An arginine on a loop near the C-terminus of the bacterial ribonuclease VapC stood out in this binding site. In the starting model it formed a salt bridge, shared hydrogen bonds and lay against an aromatic ring, all with the same 83-residue helical minibinder.

The VapC target sequence: MSTLTIVDTDILIDAARQVSAVVHCLDEIEQGSALAVSVVTQMELFVGCRNQAELRYTERFLQRFHVLKLNEPISDAAVELLRRYRLSHGLAIPDALIAATAIVLDQPLISKNQRDYRFISRLQLLPYP

The starting binder sequence: MSEKKRRRIEGARTQVENLYRYFKRKLSTSSLKILAIARRHAKRFLERAENDENGDFTEEAVELAKKLYDMVDRRYREVKRAQ

That arginine was the target's Arg118. The binder's first helix ran past it and along the target's loop to Leu125, while the second helix reached the target's Glu28, Gln31 and C-terminal prolines. Each mutant below carried one or two swaps in the binder and was compared with the current lead, the best design up to that point. All structures and outcomes here were computed, so they describe predicted interface quality that no experiment has checked.

## Leu19 to Arg, Phe45 to Asp

Swapping Leu19 to Arg and Phe45 to Asp was expected to hurt badly, and the starting design remained the current lead. Leu19 had rested on the target's Gln124 and Leu125, and Phe45 on its Pro127. The mutant could not be placed reliably on VapC. Burying charges against this largely nonpolar stretch was probably costly, though either swap could have been responsible.

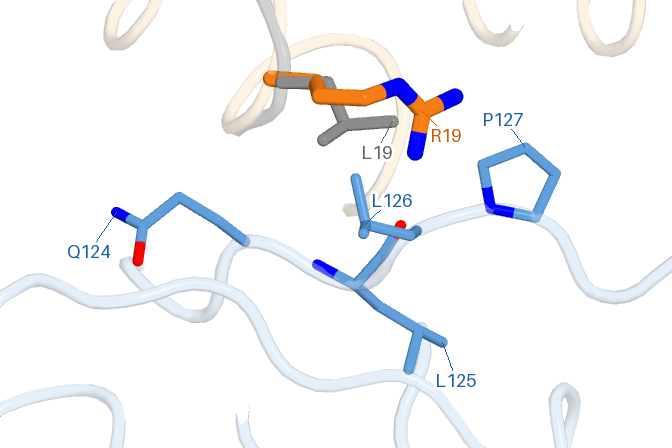
Leu19 to Arg, laid onto the earlier pose, with the old side chain in gray, the new one in orange and target residues Gln124 to Pro127 in blue. Dashes in these pictures mark polar contacts in a single prediction; the text follows the consensus of the predictions, so the two can differ.

## Ile34 to Gln

On its own, Ile34 to Gln was expected to help a great deal, and this mutant became the current lead. The isoleucine, on the second helix, had only grazed the target's Gly32. Glutamine lay against the target's Met1 and hydrogen-bonded to the backbone of its Ser2, while the binder's Ser30 also met Met1. A longer, polar side chain seemed better suited to the target's N-terminus.

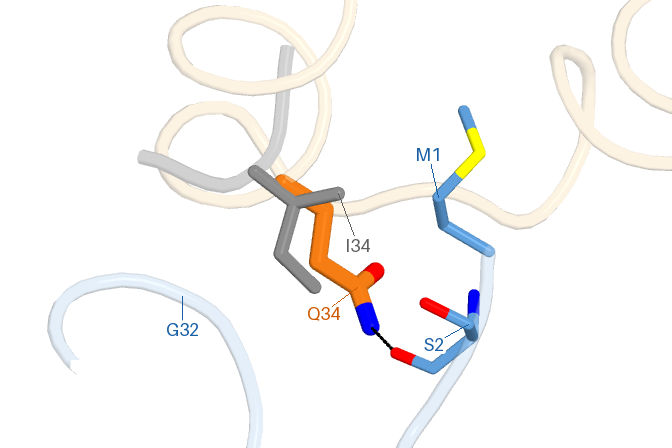
Ile34 to Gln beside the target's Met1, Ser2 and Gly32.

## Gly11 to Ala, Tyr22 to Ala

The mutant combining Gly11 to Ala with Tyr22 to Ala was expected to hurt severely and was dropped. On the first helix, Gly11 had brushed the target's Arg118 and Phe119, and Tyr22 had leaned on its Asp106 and Gln124. No trustworthy pose emerged, and the old contacts alone did not explain so large a setback.

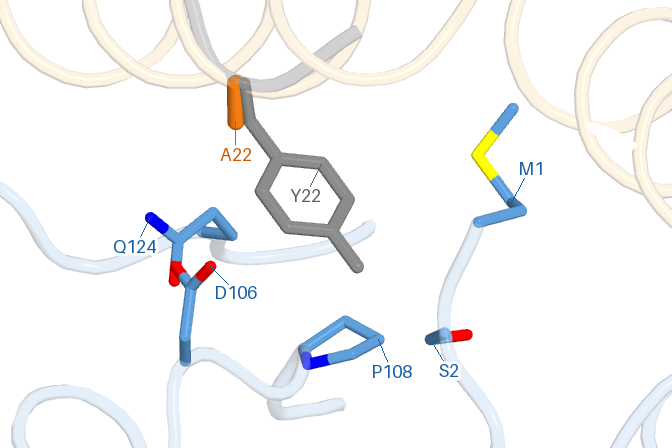
Tyr22 to Ala, overlaid on the earlier pose near the target's Asp106, Pro108 and Gln124.

## Phe45 to Leu, Arg48 to Glu

Together, Phe45 to Leu and Arg48 to Glu were expected to help, and both joined the current lead. Leucine took over the ring's contact with the target's Pro127. Arg48 had hydrogen-bonded to the target's backbone at Tyr128 and Pro129, whereas glutamate formed a salt bridge with its Arg118, which let go of the binder's Asp56. Removing a positive charge near that arginine plausibly contributed, although the two swaps were not separated.

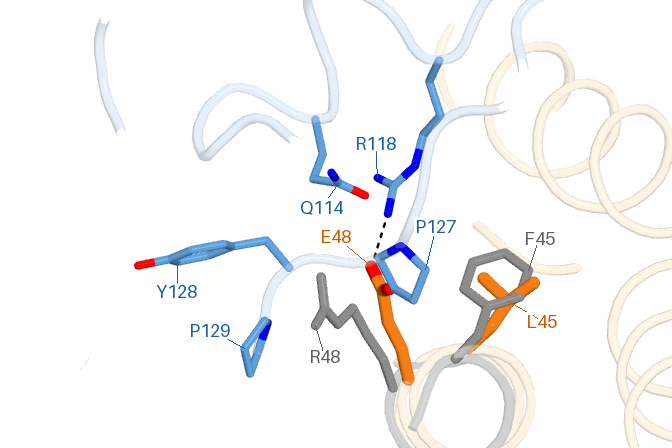
Arg48 to Glu and Phe45 to Leu, with the target's Arg118, Pro127, Tyr128 and Pro129.

## Tyr22 to Val, His41 to Ile

Changing Tyr22 to Val and His41 to Ile was expected to hurt, so neither was kept. Valine still touched the target's Gln124 but fell short of its Asp106. On the second helix, isoleucine kept histidine's contact with the target's Leu126 and added Pro127, while the binder's Leu19 came away from Leu126. This mix of gains and losses offered no clear cause.

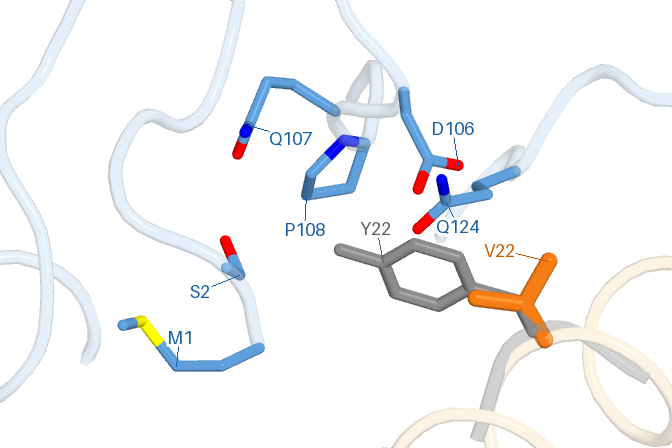
Tyr22 to Val among the target's Asp106, Gln107, Pro108 and Gln124.

## Arg8 to Ala, Phe23 to His

Arg8 to Ala, paired with Phe23 to His, was expected to hurt, and the current lead stood. Alanine removed a positive charge beside the target's Arg115, but also most of the packing there. Further along the first helix, histidine failed to hold phenylalanine's contact with the target's Met1. The lost packing may have outweighed any relief from charge repulsion.

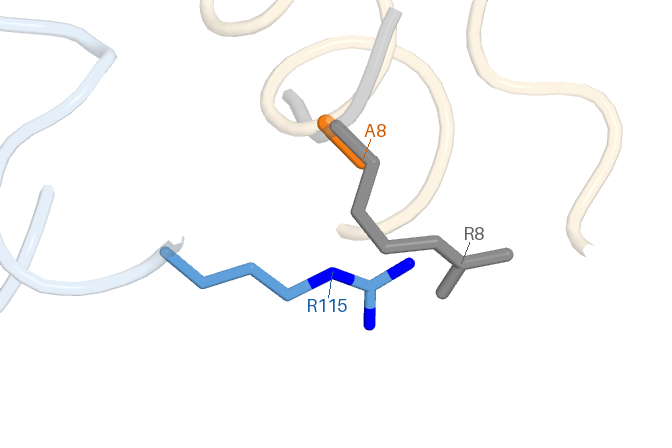
Arg8 to Ala next to the target's Arg115.

## Arg8 to Ala, Gln15 to Glu

When Arg8 to Ala came with Gln15 to Glu, the pair was expected to hurt heavily and was discarded. Gln15 had hydrogen-bonded to the target's Gln114, Arg118 and Leu125 backbone; the mutant had no dependable pose. Glutamate has nearly glutamine's shape, but its charged side chain cannot donate hydrogen bonds. That may have broken the network, though Ala8 could have shared the blame.

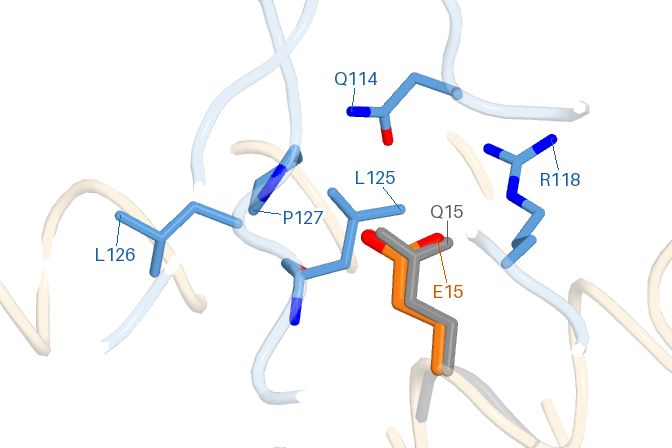
Gln15 to Glu, placed on the earlier pose with the target's Gln114, Arg118 and Leu125.

## Tyr22 to Ala, Ile37 to Leu

Tyr22 to Ala with Ile37 to Leu was expected to help, and the current lead took on both. Alanine kept only the contact with the target's Gln124, while the binder's nearby Lys26 gained hydrogen bonds to the target's Met1, Ser2 and Asp106. Leucine stayed on the target's Gly32 and traded its Gln31 for the greasier Ile29. Better nonpolar packing and more room for Lys26 were both plausible reasons. Evidently the tyrosine was dispensable in this setting.

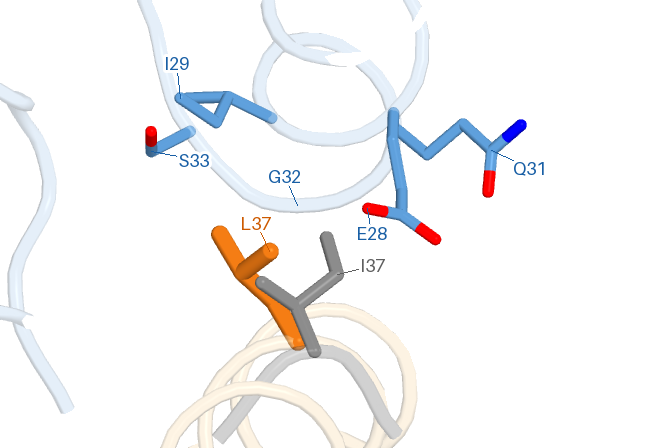
Ile37 to Leu against the target's Ile29, Gln31 and Gly32.

## Arg40 to His, Phe57 to Asp

Swapping Arg40 to His and Phe57 to Asp was expected to hurt sharply, and the mutant was set aside. Arg40 had hydrogen-bonded to the target's Gln31 and Glu28 backbone, while Phe57, in a binder loop, just skimmed its Arg118. No convincing complex was modelled. Besides the possible loss of those bonds, replacing an aromatic ring with a charge might have unsettled the binder itself.

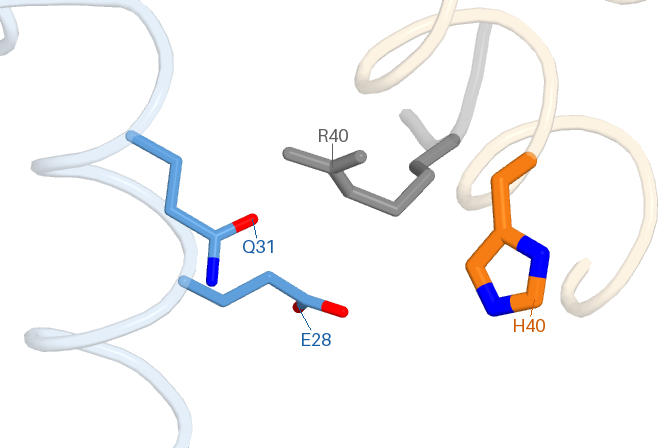
Arg40 to His, superimposed on the earlier pose by the target's Glu28 and Gln31.

## Thr14 to Arg, Asn18 to Phe

The combination of Thr14 to Arg and Asn18 to Phe was expected to hurt and went no further. Arginine replaced threonine's packing on the target's Phe119 with a hydrogen bond to that residue's backbone. Asn18 had bonded to the target's backbone at Ile120, Arg122 and Leu123, whereas phenylalanine merely lay against Ser121 and Arg122. A ring was probably a poor substitute for an amide facing exposed backbone.

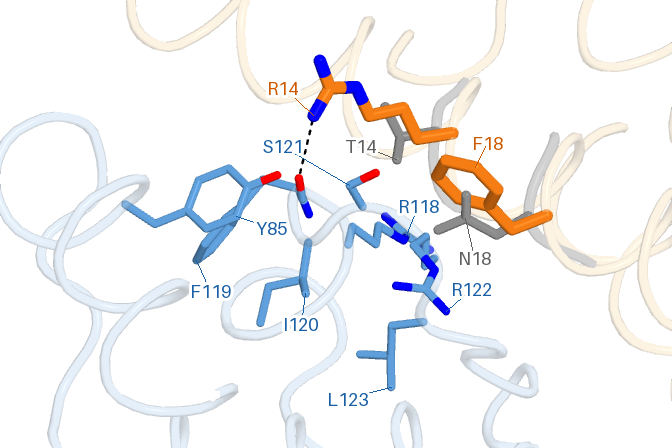
Asn18 to Phe and Thr14 to Arg along the target's loop from Arg118 to Leu123.

## Leu27 to Gln

Leu27 to Gln was expected to make little difference and was not adopted. The leucine, late in the first helix, had hardly reached the target's Met1, and glutamine found no lasting partner. Some nearby contacts slipped without evident cost, including that of the binder's Phe23 with Met1.

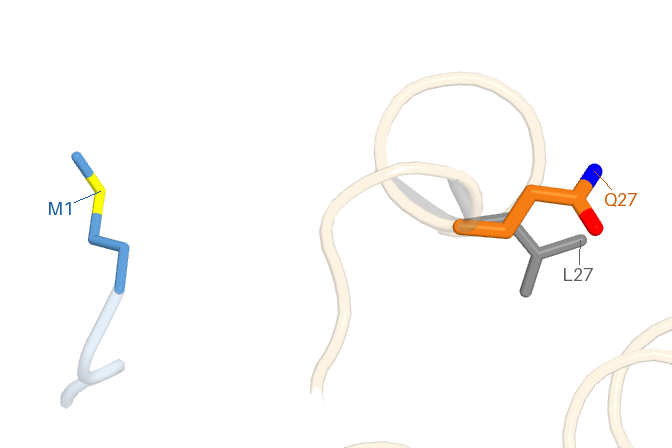
Leu27 to Gln near the target's Met1.

## Gln34 to Glu, Glu48 to Tyr

Gln34 to Glu plus Glu48 to Tyr was expected neither to help nor to hurt, leaving the current lead in place. Glu34 stayed against the target's Met1 but lost the hydrogen bond to its Ser2. Tyr48 hydrogen-bonded to the target's Arg118 in place of the salt bridge. Neither lost interaction appeared essential.

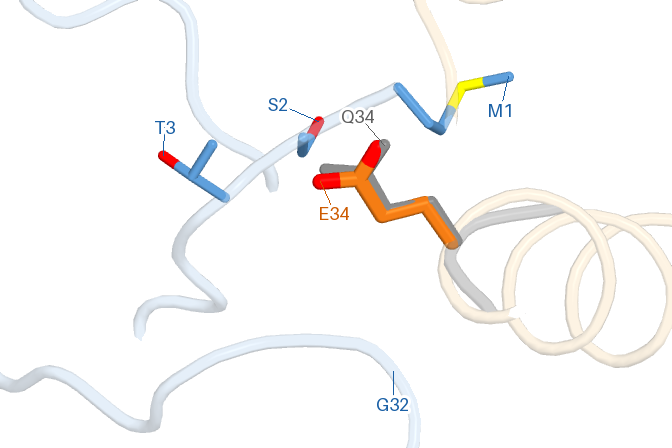
Gln34 to Glu with the target's Met1, Ser2, Thr3 and Gly32.

## Lys26 to Arg, Arg40 to Lys

No real change was expected from Lys26 to Arg and Arg40 to Lys, and neither was retained. Arg26 preserved the salt bridge and hydrogen bond to the target's Asp106, though not lysine's bonds to its Met1, Ser2 and Gln124. Lys40 simply rested on the target's Glu28, without arginine's hydrogen bonds. Keeping a positive charge opposite Asp106 may have been enough.

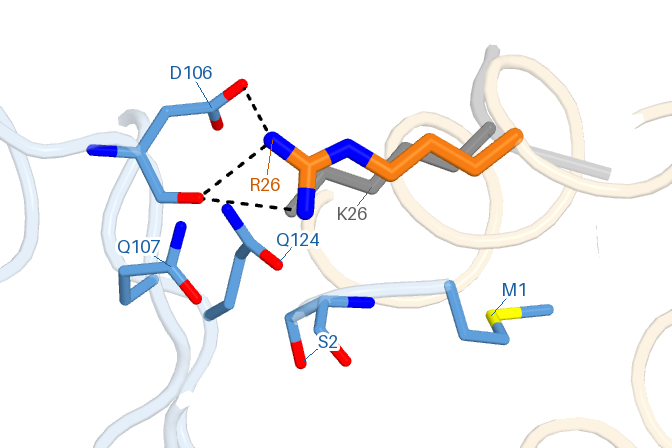
Lys26 to Arg amid the target's Met1, Ser2, Asp106 and Gln124.

## Ser30 to Gly, Arg40 to Gly

A mutant with Ser30 to Gly and Arg40 to Gly was expected to roughly match the current lead, which stayed. Gly30, in a binder loop, largely released the target's Met1, but the binder's Thr29 and Leu35 picked it up. Gly40 made no stable contact. Since Arg40 could be spared here, suspicion for the earlier setback with His40 shifted toward its companion, Phe57 to Asp.

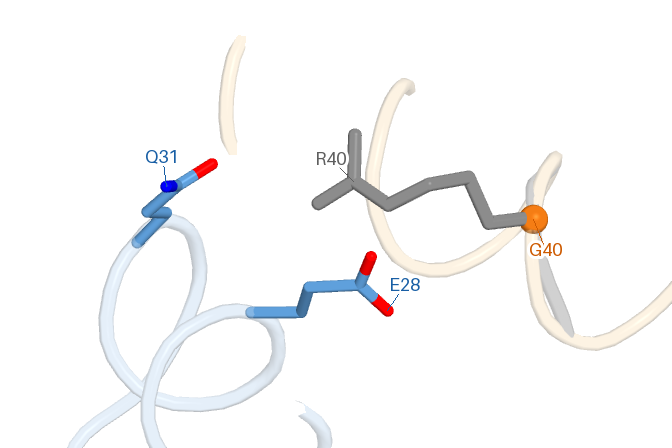
Arg40 to Gly opposite the target's Glu28 and Gln31.

## Gly11 to Ala, Thr14 to Val

The expected effect of Gly11 to Ala with Thr14 to Val was neutral, so the current lead held. Alanine settled against the target's Arg118 and Phe119, while valine only grazed the loop where threonine had pressed on Phe119. Gain and loss may have cancelled. There was room for a methyl group at position 11, so the earlier failure of Ala11 with Ala22 remained unexplained.

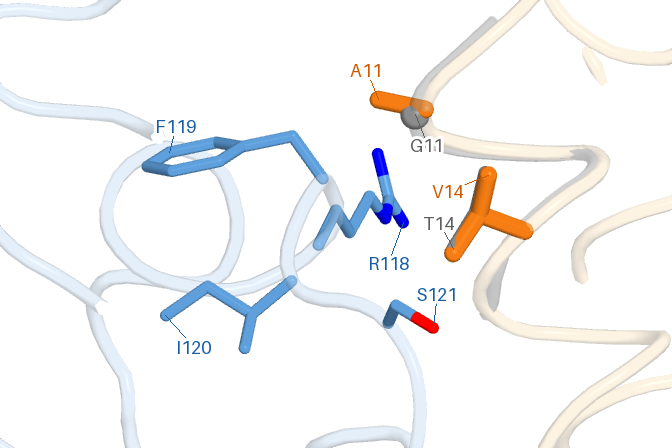
Thr14 to Val and Gly11 to Ala beside target residues Arg118 to Ser121.

## Asn18 to Tyr

The single swap Asn18 to Tyr was expected to hurt greatly and was rejected. Asparagine's hydrogen bonds to the target's backbone at Ile120, Arg122 and Leu123 vanished. Tyrosine turned up on a different patch, against the target's Leu68, Lys69, Ile74 and Leu105, and the binder's Thr14 left the target's Phe119. The bulky ring probably could not fit where the small amide had, forcing a different pose.

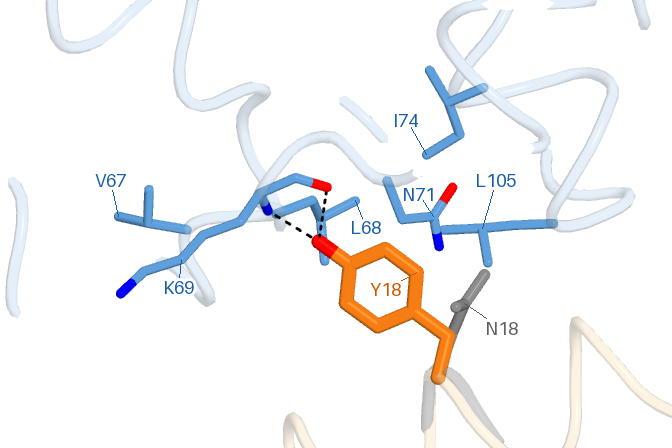
Asn18 to Tyr, with the old binder laid onto the new pose by the target's Leu68, Lys69, Ile74 and Leu105.

## Leu45 to Ile

With Leu45 to Ile, the interface was expected to be about as good as before, and leucine stayed. Both isomers sat on the target's Pro127, although the binder's Leu19 lost touch with the target's Leu126. The proline seemed to accept nonpolar partners of several shapes.

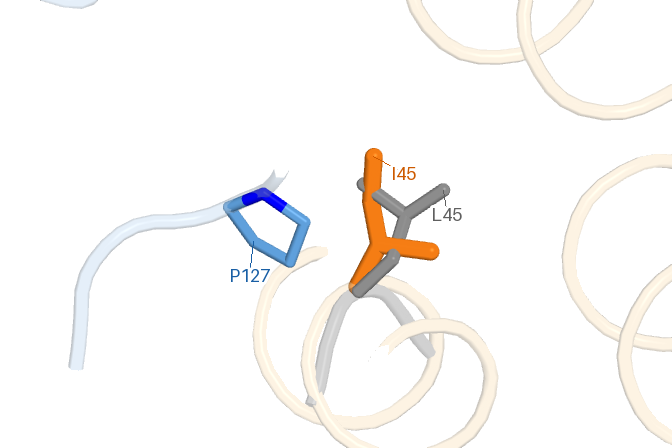
Leu45 to Ile at the target's Pro127.

## Leu35 to Gln, Glu48 to Met

Leu35 to Gln and Glu48 to Met were expected to leave things much as they were, and were not carried forward. Gln35 lost leucine's faint contact with the target's Met1. Met48 lay on the target's Pro127 instead of pairing with its Arg118, another hint that this salt bridge was optional.

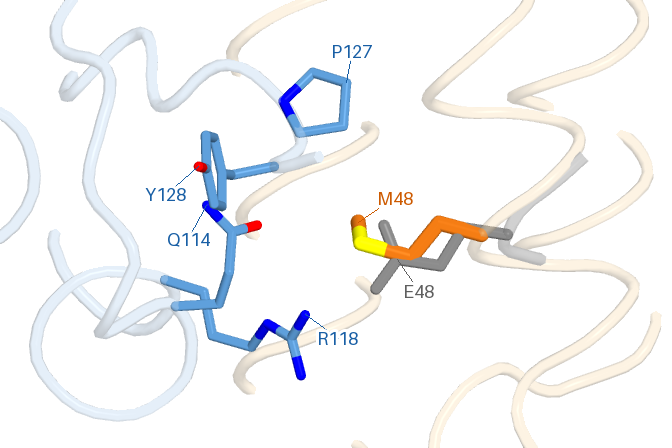
Glu48 to Met near the target's Gln114, Arg118, Pro127 and Tyr128.

## Leu37 to Gln, Glu48 to Arg

Pairing Leu37 to Gln with Glu48 to Arg was expected to hurt a great deal, so the current lead was unchanged. Leu37 had nestled against the target's Ile29 and Gly32, and Glu48 had paired with its Arg118. The mutant gave no reliable pose. A polar group at the greasy contact and a positive charge near Arg118 were both plausible causes.

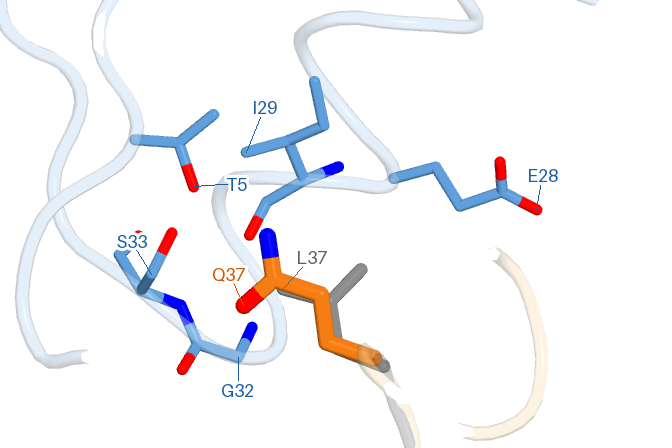
Leu37 to Gln, set onto the earlier pose by the target's Glu28, Ile29, Gly32 and Ser33.

## What VapC wants from a binder

The best design overall carried Ile34 to Gln, Phe45 to Leu, Arg48 to Glu, Tyr22 to Ala and Ile37 to Leu. Its interface was modelled with confidence and predicted to be far better than that of the start.

Its sequence: MSEKKRRRIEGARTQVENLYRAFKRKLSTSSLKQLALARRHAKRLLEEAENDENGDFTEEAVELAKKLYDMVDRRYREVKRAQ

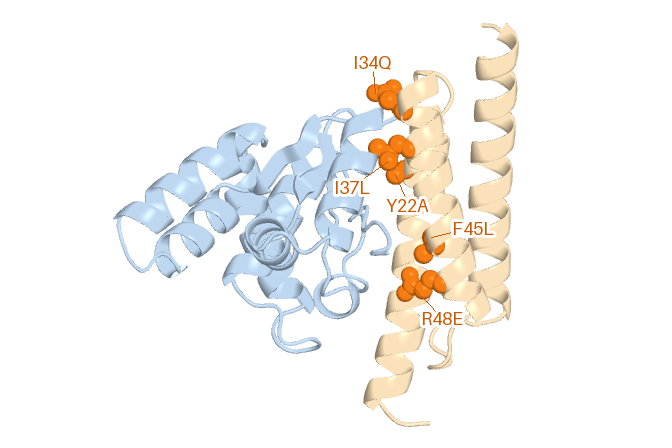
The whole final complex, with the target in pale blue, the binder in pale orange and side chains that differ from the start as orange spheres.

The predictions favored a first helix that met the target's C-terminal loop with amides. The binder's Asn18 had the clearest support, since both mutants with a ring there fared worse. Evidence for its Gln15 and nonpolar Leu19 came only from paired swaps. Further along, positive side chains at binder positions 25 and 26 faced the target's Asp106.

On the second helix, the models preferred a long polar side chain at position 34, reaching the target's Met1, and this was the only gain traced to a single swap. They also favored leucine at 37 against the target's Ile29, in company with alanine at 22, and a nonpolar residue at 45 on its Pro127. Position 48 accepted glutamate, tyrosine or methionine, while positions 27, 30, 35 and 40 looked fairly forgiving.

The predictions argued against aromatic bulk at binder position 18. Less certainly, because the swaps came in pairs, they also discouraged charges at 15, 19, 45 and 57, a polar residue at 37, and an arginine at 48 near the target's own Arg118.